# Minibinder variants against a MarR-type protein

The target is an HTH marR-type domain-containing protein from Paenibacillaceae.

Target sequence: MNRNERLQSYMEKSIQHRKMWEAEWNRLNRMDLSILQTHLLSLLNKQGPLQSKDLVRQMSVTSGGVTMICDKLLSRGLIRRIRSDEQDRRAVYLEITDLGREETKTIDAVWEQVLANSFTTLTDAEIAMLEQIYSKLTANP

Starting binder sequence: DPYKFIMAQLKVLLKVAKYLLKQKSDSGDSDDKQKYAESLLDYAEANPDDVDAVYKALEKILKILKS

Predicted structure:
Amino acid sequence: MNRNERLQSYMEKSIQHRKMWEAEWNRLNRMDLSILQTHLLSLLNKQGPLQSKDLVRQMSVTSGGVTMICDKLLSRGLIRRIRSDEQDRRAVYLEITDLGREETKTIDAVWEQVLANSFTTLTDAEIAMLEQIYSKLTANP
Amino acid sequence: DPYKFIMAQLKVLLKVAKYLLKQKSDSGDSDDKQKYAESLLDYAEANPDDVDAVYKALEKILKILKS
Repeated sequence: MNRNERLQSYMEKSIQHRKMWEAEWNRLNRMDLSILQTHLLSLLNKQGPLQSKDLVRQMSVTSGGVTMICDKLLSRGLIRRIRSDEQDRRAVYLEITDLGREETKTIDAVWEQVLANSFTTLTDAEIAMLEQIYSKLTANP
Repeated sequence: DPYKFIMAQLKVLLKVAKYLLKQKSDSGDSDDKQKYAESLLDYAEANPDDVDAVYKALEKILKILKS
């Protein structure tokens, strides 16, 4: 098998593997939160309060998409709206709540289980090799 | 964070797809399937955080590469 055929097979197997762990994530994630909703929580948890425009930019979704993601998180008390300290006109920020921080811990535990289940066929040496390979592949030129 | 895991893999997959499409273009004619695959890649590169759309584009590109 030549190099291009191996790369094509790598693409195919990577897409297949994503479908397998996504199914496991959907099975274990009974919090009824999407991957995008969990990522929004993570952004607020790490960066502190953000405006909708910051979320549009960082998540590459429309402003309507941010509104839909935020609606569920707001209704479940995982995030809240706050005003800017500077009191510029319509500066409204989104901030994670203590309940949201606890939910992020639950999400992290589910993700750890998904990883454990998705890589059970690999040895520790194979995991270490995979980490090294992806470190090379994700380095910026 | 599952999102970060996905984004790391997508970055690599987009590089591989781009390389393979260039190899196919250099070795053959620029037909309608090749042009379509290149437009899918352009869309995916412009919208890297739209995970579902990027994976759908990669699946279509892969189908074209295998034909």

All structures and outcomes here are computed predictions, and no affinity has been measured.

## 1. Binder positions 1, 47 and 49

Asp1Ser + Asn47Ala + Asp49Gly scores above the starting binder and becomes the parent sequence. In the binder's loop, Asp49 merely rests against target Ser60, whereas Gly49 forms a backbone-to-backbone hydrogen bond with it. Binder Pro48 now meets Ser60 too, and Ala47 grazes the same target loop. Glycine's flexibility may allow this fit, which could outweigh the loss of Asp1's hydrogen bond to target His39.

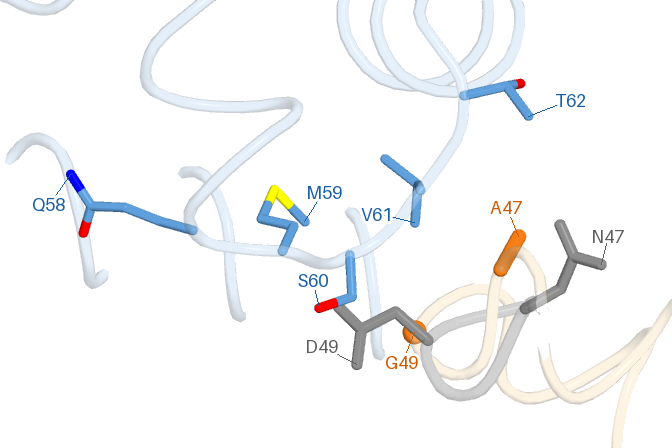
Asp49Gly and Asn47Ala beside target Ser60, Val61 and Thr62, with old side chains gray, new ones orange and target residues blue. Throughout, dashed lines are the polar contacts of just the one model drawn; the discussion ignores those that don't recur across predictions.

## 2. Binder positions 3, 8, 16 and 30

The predicted effect of Tyr3Phe + Ala8Val + Val16Ala + Ser30Asp is positive, and all four changes carry forward. Phe3 stays against target Leu36 and His39, trading a hydrogen bond to the Met59 backbone for packing against that residue. Val8 reaches target Tyr134, which alanine did not. Ala16 shifts from target Leu7 and Tyr10 to Met11, while position 30 remains outside the interface. The new nonpolar contacts plausibly help, though no change is isolated.

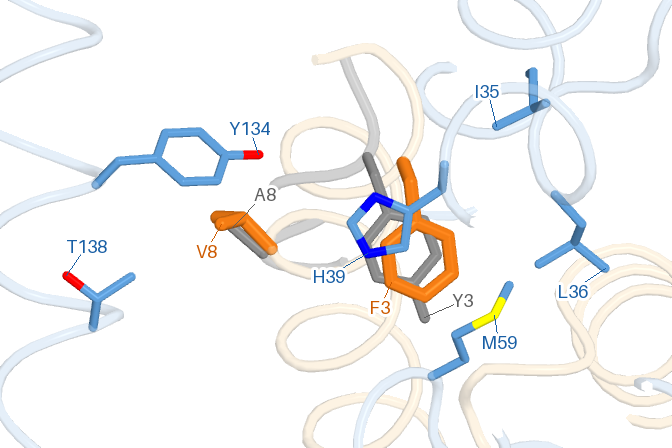
Tyr3Phe and Ala8Val with target Leu36, His39, Met59 and Tyr134.

## 3. Binder positions 2, 3, 47 and 62

Pro2Ala + Phe3Lys + Ala47Val + Leu62Phe scores far below the parent sequence. Pro2 nestles among target Trp21, Trp25, Ile35 and Trp111, but alanine retains only Trp111. Lys3 keeps only target His39, and Phe62 loses target Gln8 and Met11. Val47 remains peripheral. Reduced hydrophobic contact in two separate areas is the likely cost.

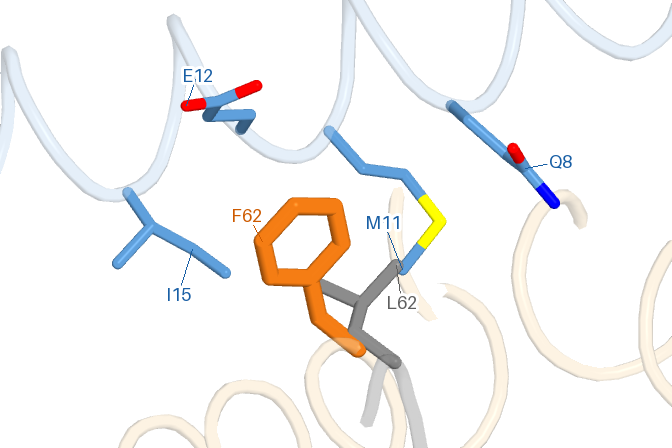
Leu62Phe beside target Gln8, Met11, Glu12 and Ile15.

## 4. Binder positions 12, 15, 16 and 55

Val12Asn + Lys15Asn + Ala16Lys + Tyr55His is computed to be strongly unfavorable. Asn12 keeps target Leu137 but loses Tyr10 and Tyr134, and Asn15 drops an already faint contact. Lys16 extends across target Leu7, Tyr10 and Met11. Polar groups on this greasy surface probably pay a price for shedding water, which His55's added hydrogen bond to target Arg18 does not appear to offset.

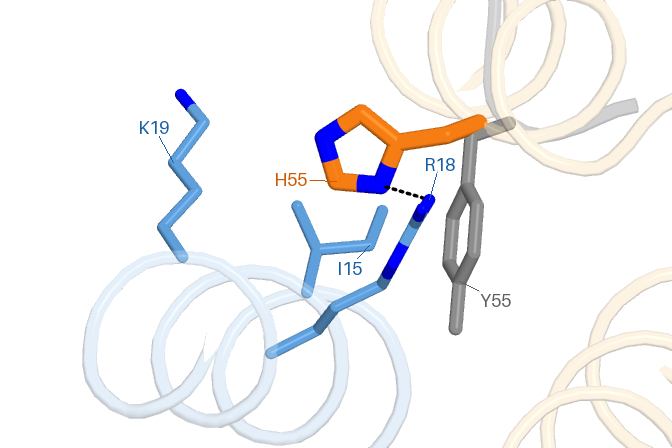
Tyr55His beside target Ile15, Arg18 and Lys19.

## 5. Binder positions 2, 3 and 13

Pro2Glu + Phe3Asn + Leu13Pro has a large negative predicted effect. Glu2 retains only Trp111 from proline's pocket on the target and brings its negative charge near target Asp108. Asn3 gives up target Leu36 and Met59. Pro13 only skims target Tyr10, Met11 and Ser14, where leucine sat firmly, and a mid-helix proline may also distort the binder's first helix.

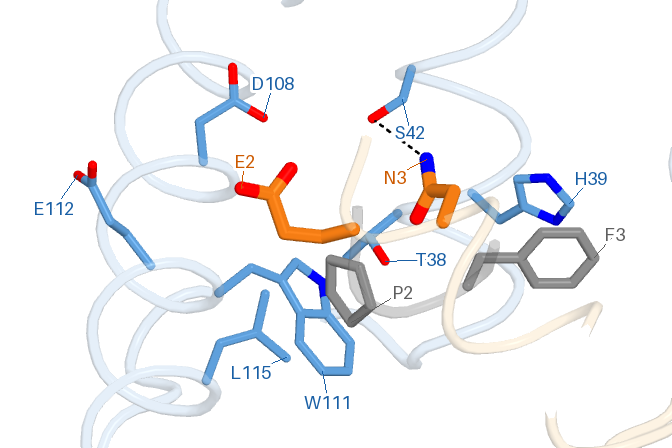
Pro2Glu and Phe3Asn near target His39, Asp108 and Trp111, with the old binder overlaid on the new pose.

## 6. Binder positions 13, 20, 49 and 65

Leu13Val + Leu20Met + Gly49Pro + Leu65Gln falls far below the parent sequence. Lacking an amide hydrogen, Pro49 cannot donate a backbone hydrogen bond, and the bond to target Ser60 disappears, a plausible contributor. Val13 keeps only target Met11, while Met20 exchanges target Leu7 for Met11. Position 65 stays at the fringe, near target Gln8.

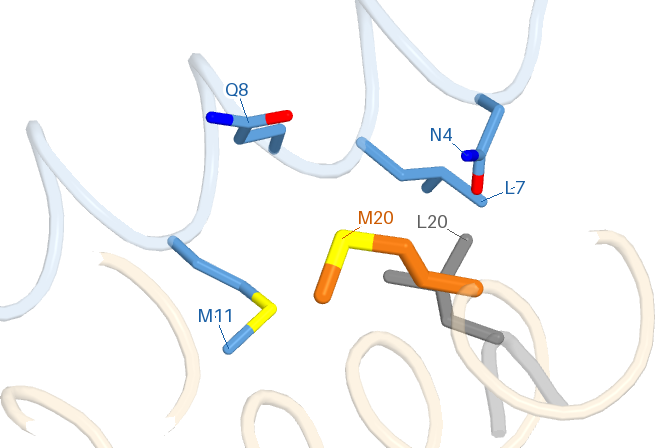
Leu20Met among target Asn4, Leu7, Gln8 and Met11.

## 7. Binder positions 1, 2, 47 and 59

For Ser1Asn + Pro2Lys + Ala47Glu + Glu59Asn, the predicted effect is strongly negative. Lys2 gains a salt bridge to target Asp108 but leaves Trp21, Trp25 and Ile35, suggesting that a charge pair cannot replace proline's fit. Asn59 loses glutamate's salt bridge to target Lys19 and most of its contact with Ile15. Glu47 settles against target Val61 and Thr62, and Asn1 makes only a glancing contact.

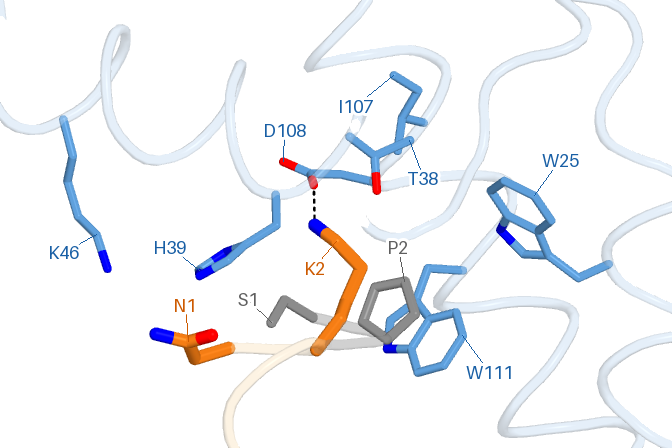
Pro2Lys and Ser1Asn with target Trp25, Lys46, Asp108 and Trp111.

## 8. Binder positions 8, 47, 59 and 65

Val8Leu + Ala47Glu + Glu59Asp + Leu65Tyr is computed to be highly unfavorable. The shorter Asp59 preserves the salt bridge to target Lys19 but no longer lies against Ile15. Elsewhere contacts grow: Leu8 adds target Thr138, and Glu47 hydrogen-bonds to the backbone of target Thr62. Tyr65 stays marginal. The contacts do not explain so large a drop.

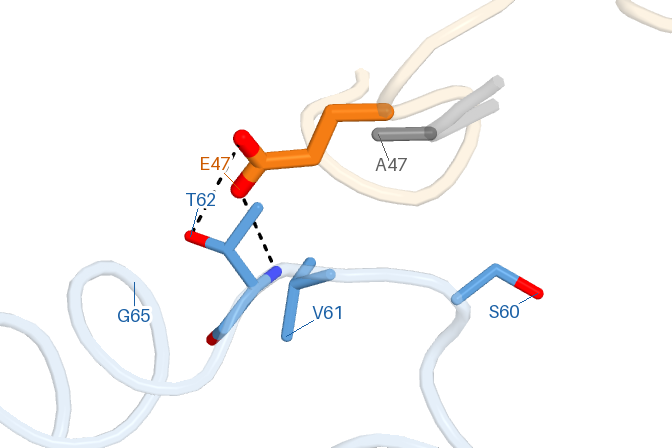
Ala47Glu beside target Ser60, Val61 and Thr62.

## 9. Binder positions 47, 48, 49 and 66

Ala47Asp + Pro48Asn + Gly49Trp + Lys66Thr scores below the parent sequence. Trp49 reaches target Leu36, Val61 and Met68 but forfeits the backbone bond to Ser60, while Asp47 and Asn48 draw away from the target loop. Thr66 cannot maintain lysine's salt bridge to target Glu12. The new hydrophobic contacts seem insufficient to cover these losses.

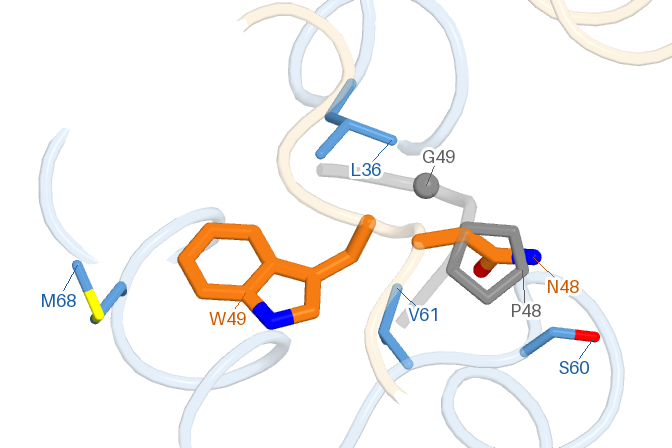
Gly49Trp and Pro48Asn with target Leu36, Ser60, Val61 and Met68, the old binder superimposed on the new pose.

## 10. Binder positions 18, 27 and 65

Lys18Arg + Ser27Ala + Leu65Ala scores about level with the parent sequence, which is retained. Positions 18 and 27 make no lasting contact with the target, and position 65 only brushes target Gln8 with either side chain. This fits with all three lying outside the core of the interface.

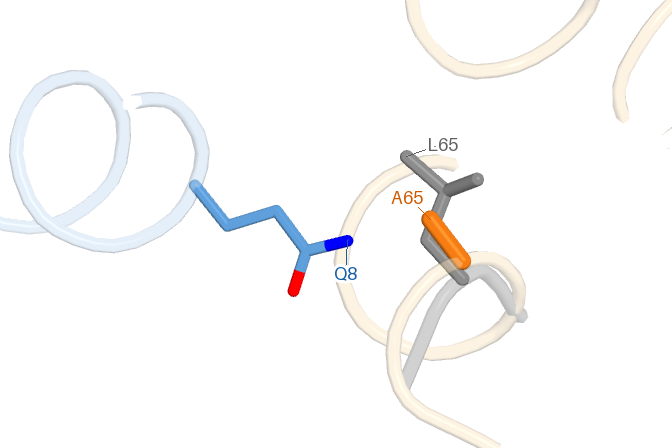
Leu65Ala beside target Gln8.

## 11. Binder positions 9, 19, 55 and 62

The predicted effect of Gln9Lys + Tyr19His + Tyr55Asp + Leu62Asn is negative. Lys9 abandons target Tyr134 for a hydrogen bond to target His17. His19 still bonds to target Asn4 but loses Leu7, and Asp55 gains a salt bridge to target Arg18 while losing Ile15. Asn62 moves from target Gln8, Met11 and Glu12 to Ile15. Polar contacts appear to substitute poorly for the original packing.

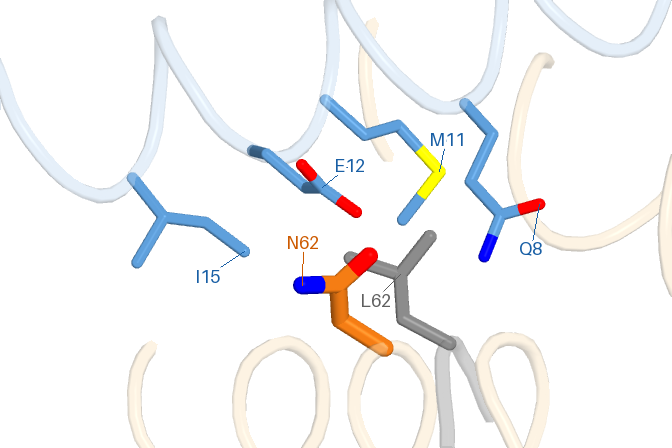
Leu62Asn with target Gln8, Met11, Glu12 and Ile15.

## 12. Binder positions 6, 16 and 58

Ile6Leu + Ala16Lys + Leu58Phe scores far below the parent sequence. Leu6 keeps target Trp21 and Ile35 and adds Arg18, while position 58 touches the target only lightly either way. Lys16 again places a charged side chain against target Leu7 and Met11. Its presence here and in variant 4 makes it a suspect, though it is never tested alone.

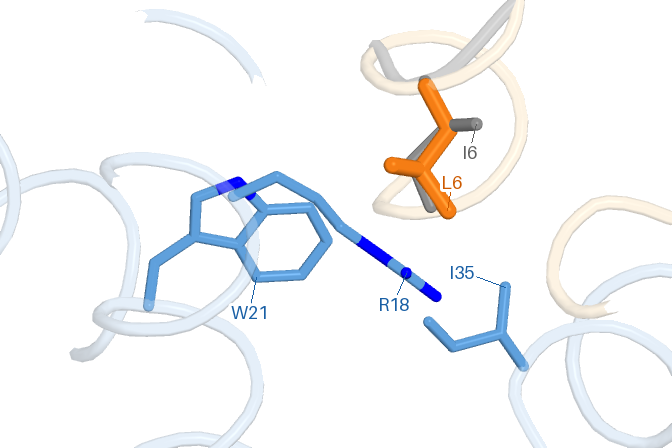
Ile6Leu among target Arg18, Trp21 and Ile35.

## 13. Binder positions 4, 6, 14 and 23

Lys4Glu + Ile6Thr + Leu14Phe + Gln23Glu is computed to be favorable and becomes the parent sequence. Glu4 removes a positive charge from the vicinity of target Lys46. Thr6 gives up packing against target Trp21 and Ile35 for a hydrogen bond to Arg18, and Glu23 bonds to target Asn4. Phe14 has no stable target contact. Better charge and polar matching may explain the gain, even though binder Leu13 loses target Tyr10 and Ser14.

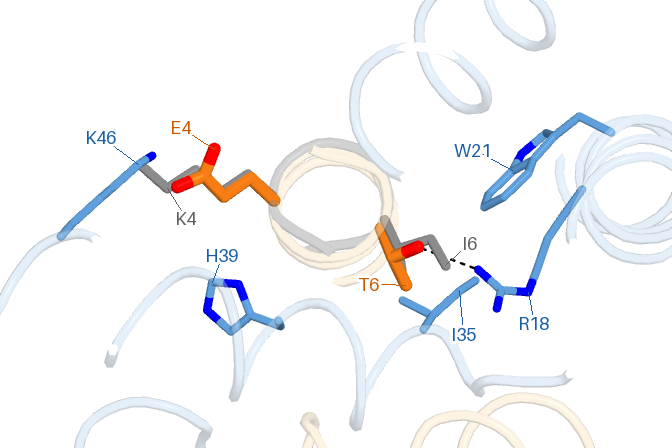
Ile6Thr and Lys4Glu with target Arg18, Trp21, Ile35 and Lys46.

## 14. Binder positions 12, 18, 23 and 42

Val12Ala + Lys18Arg + Glu23Gln + Asp42Glu has an essentially neutral predicted effect and is not carried forward. Ala12 keeps target Tyr134 but loses Tyr10 and Leu137. Binder positions 19 and 23 both lose their hydrogen bonds to target Asn4, while 18 and 42 stay clear of the target. Either these contacts are dispensable or new ones compensate, such as binder Ala17 against target Met11.

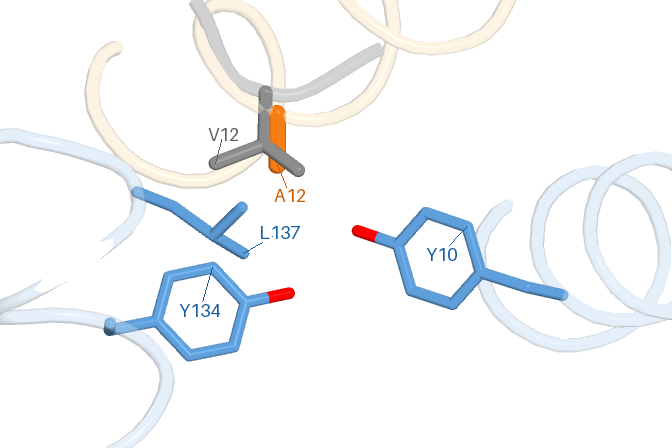
Val12Ala beside target Tyr10, Tyr134 and Leu137.

## 15. Binder positions 23, 52, 55 and 62

Glu23Asp + Asp52Met + Tyr55Phe + Leu62Phe is computed to be strongly unfavorable. Asp23 and Phe55 preserve their predecessors' contacts, and Met52 removes a negative charge near target Glu22. Phe62, however, leaves target Gln8 and Glu12 and gains Ile15. Binder Glu59 loses target Ile15, and binder Gln9 loses target Tyr134. As in variant 3, the ring at 62 may fit less well than leucine.

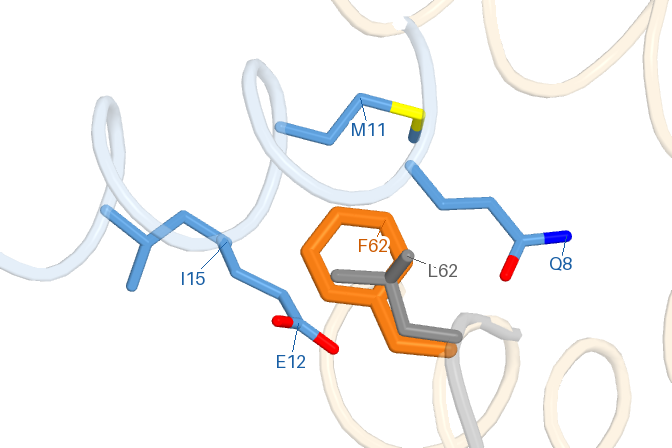
Leu62Phe among target Gln8, Met11, Glu12 and Ile15.

## 16. Binder positions 8, 55 and 66

Val8Ile + Tyr55Arg + Lys66Arg scores below the parent sequence. Ile8 still meets target Tyr134, and Arg66 keeps the salt bridge to target Glu12. Arg55 retains tyrosine's packing but sets a positive charge beside target Arg18 and Lys19, a likely source of repulsion. Binder Thr6 and Gln9 also lose their hydrogen bonds to target Arg18 and Tyr134, respectively.

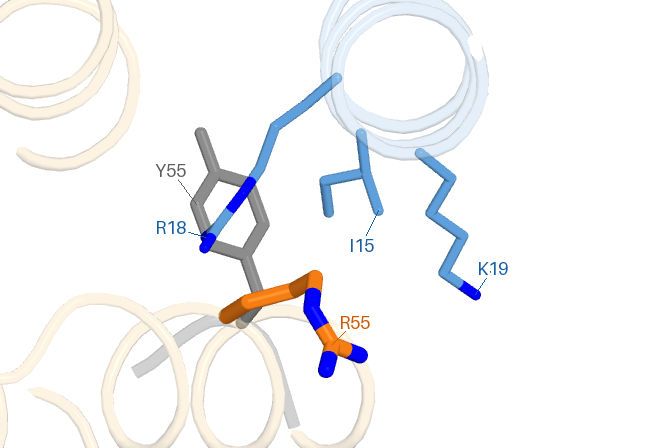
Tyr55Arg beside target Ile15, Arg18 and Lys19.

## The best design

Variant 13, which includes the changes from variants 1 and 2, is the best overall. It scores far above the starting binder, and its interface is predicted with confidence.

Final binder sequence: SPFEFTMVQLKVLFKAAKYLLKEKSDSGDDDDKQKYAESLLDYAEAAPGDVDAVYKALEKILKILKS

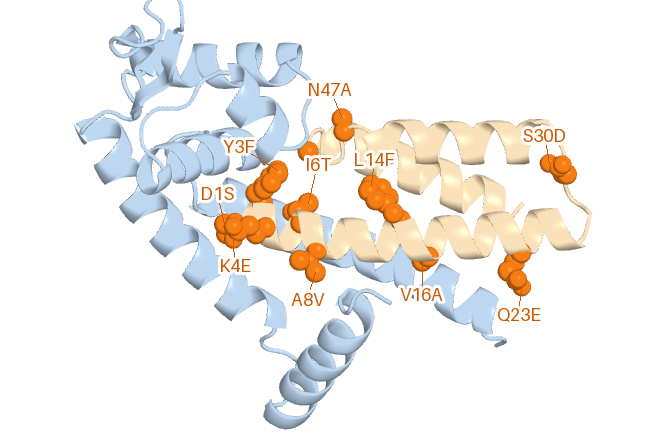
The final complex, with the target pale blue, the binder pale orange and side chains that differ from the start as orange spheres.

## What the predictions favor

Because changes come in groups, the preferences at individual positions are inferences.

At the binder's N-terminus, the predictions favor nonpolar rings: Pro2 among the target's tryptophans, Phe3 against target Leu36, His39 and Met59, and the never-varied Phe5 against target Trp21, Trp111 and Phe119. Further along that helix, they favor small nonpolar residues at 8, 12 and 16, leucines at 13 and 20, and Tyr19, together covering target Leu7, Tyr10, Met11, Tyr134 and Leu137. Binder Thr6 and Gln9 supply hydrogen bonds to target Arg18 and Tyr134.

In the binder's loop, the preferred Ala47, Pro48 and Gly49 go with a backbone hydrogen bond to target Ser60. On the binder's third helix, Tyr55 and Leu62 cover the stretch from target Gln8 to Arg18, while Glu59 and Lys66 pair with target Lys19 and Glu12. Binder positions 18, 27, 42 and 65 tolerate the conservative or smaller replacements in the neutral variants.

The predictions argue against replacing binder Pro2 or Gly49, putting polar side chains at 3, 12 or 16, placing phenylalanine at 62, shortening Glu59, or bringing positive charge near target Arg18, Lys19 or Lys46. Extra contacts alone do not ensure a better prediction, particularly when they displace close nonpolar packing or the loop's backbone bond.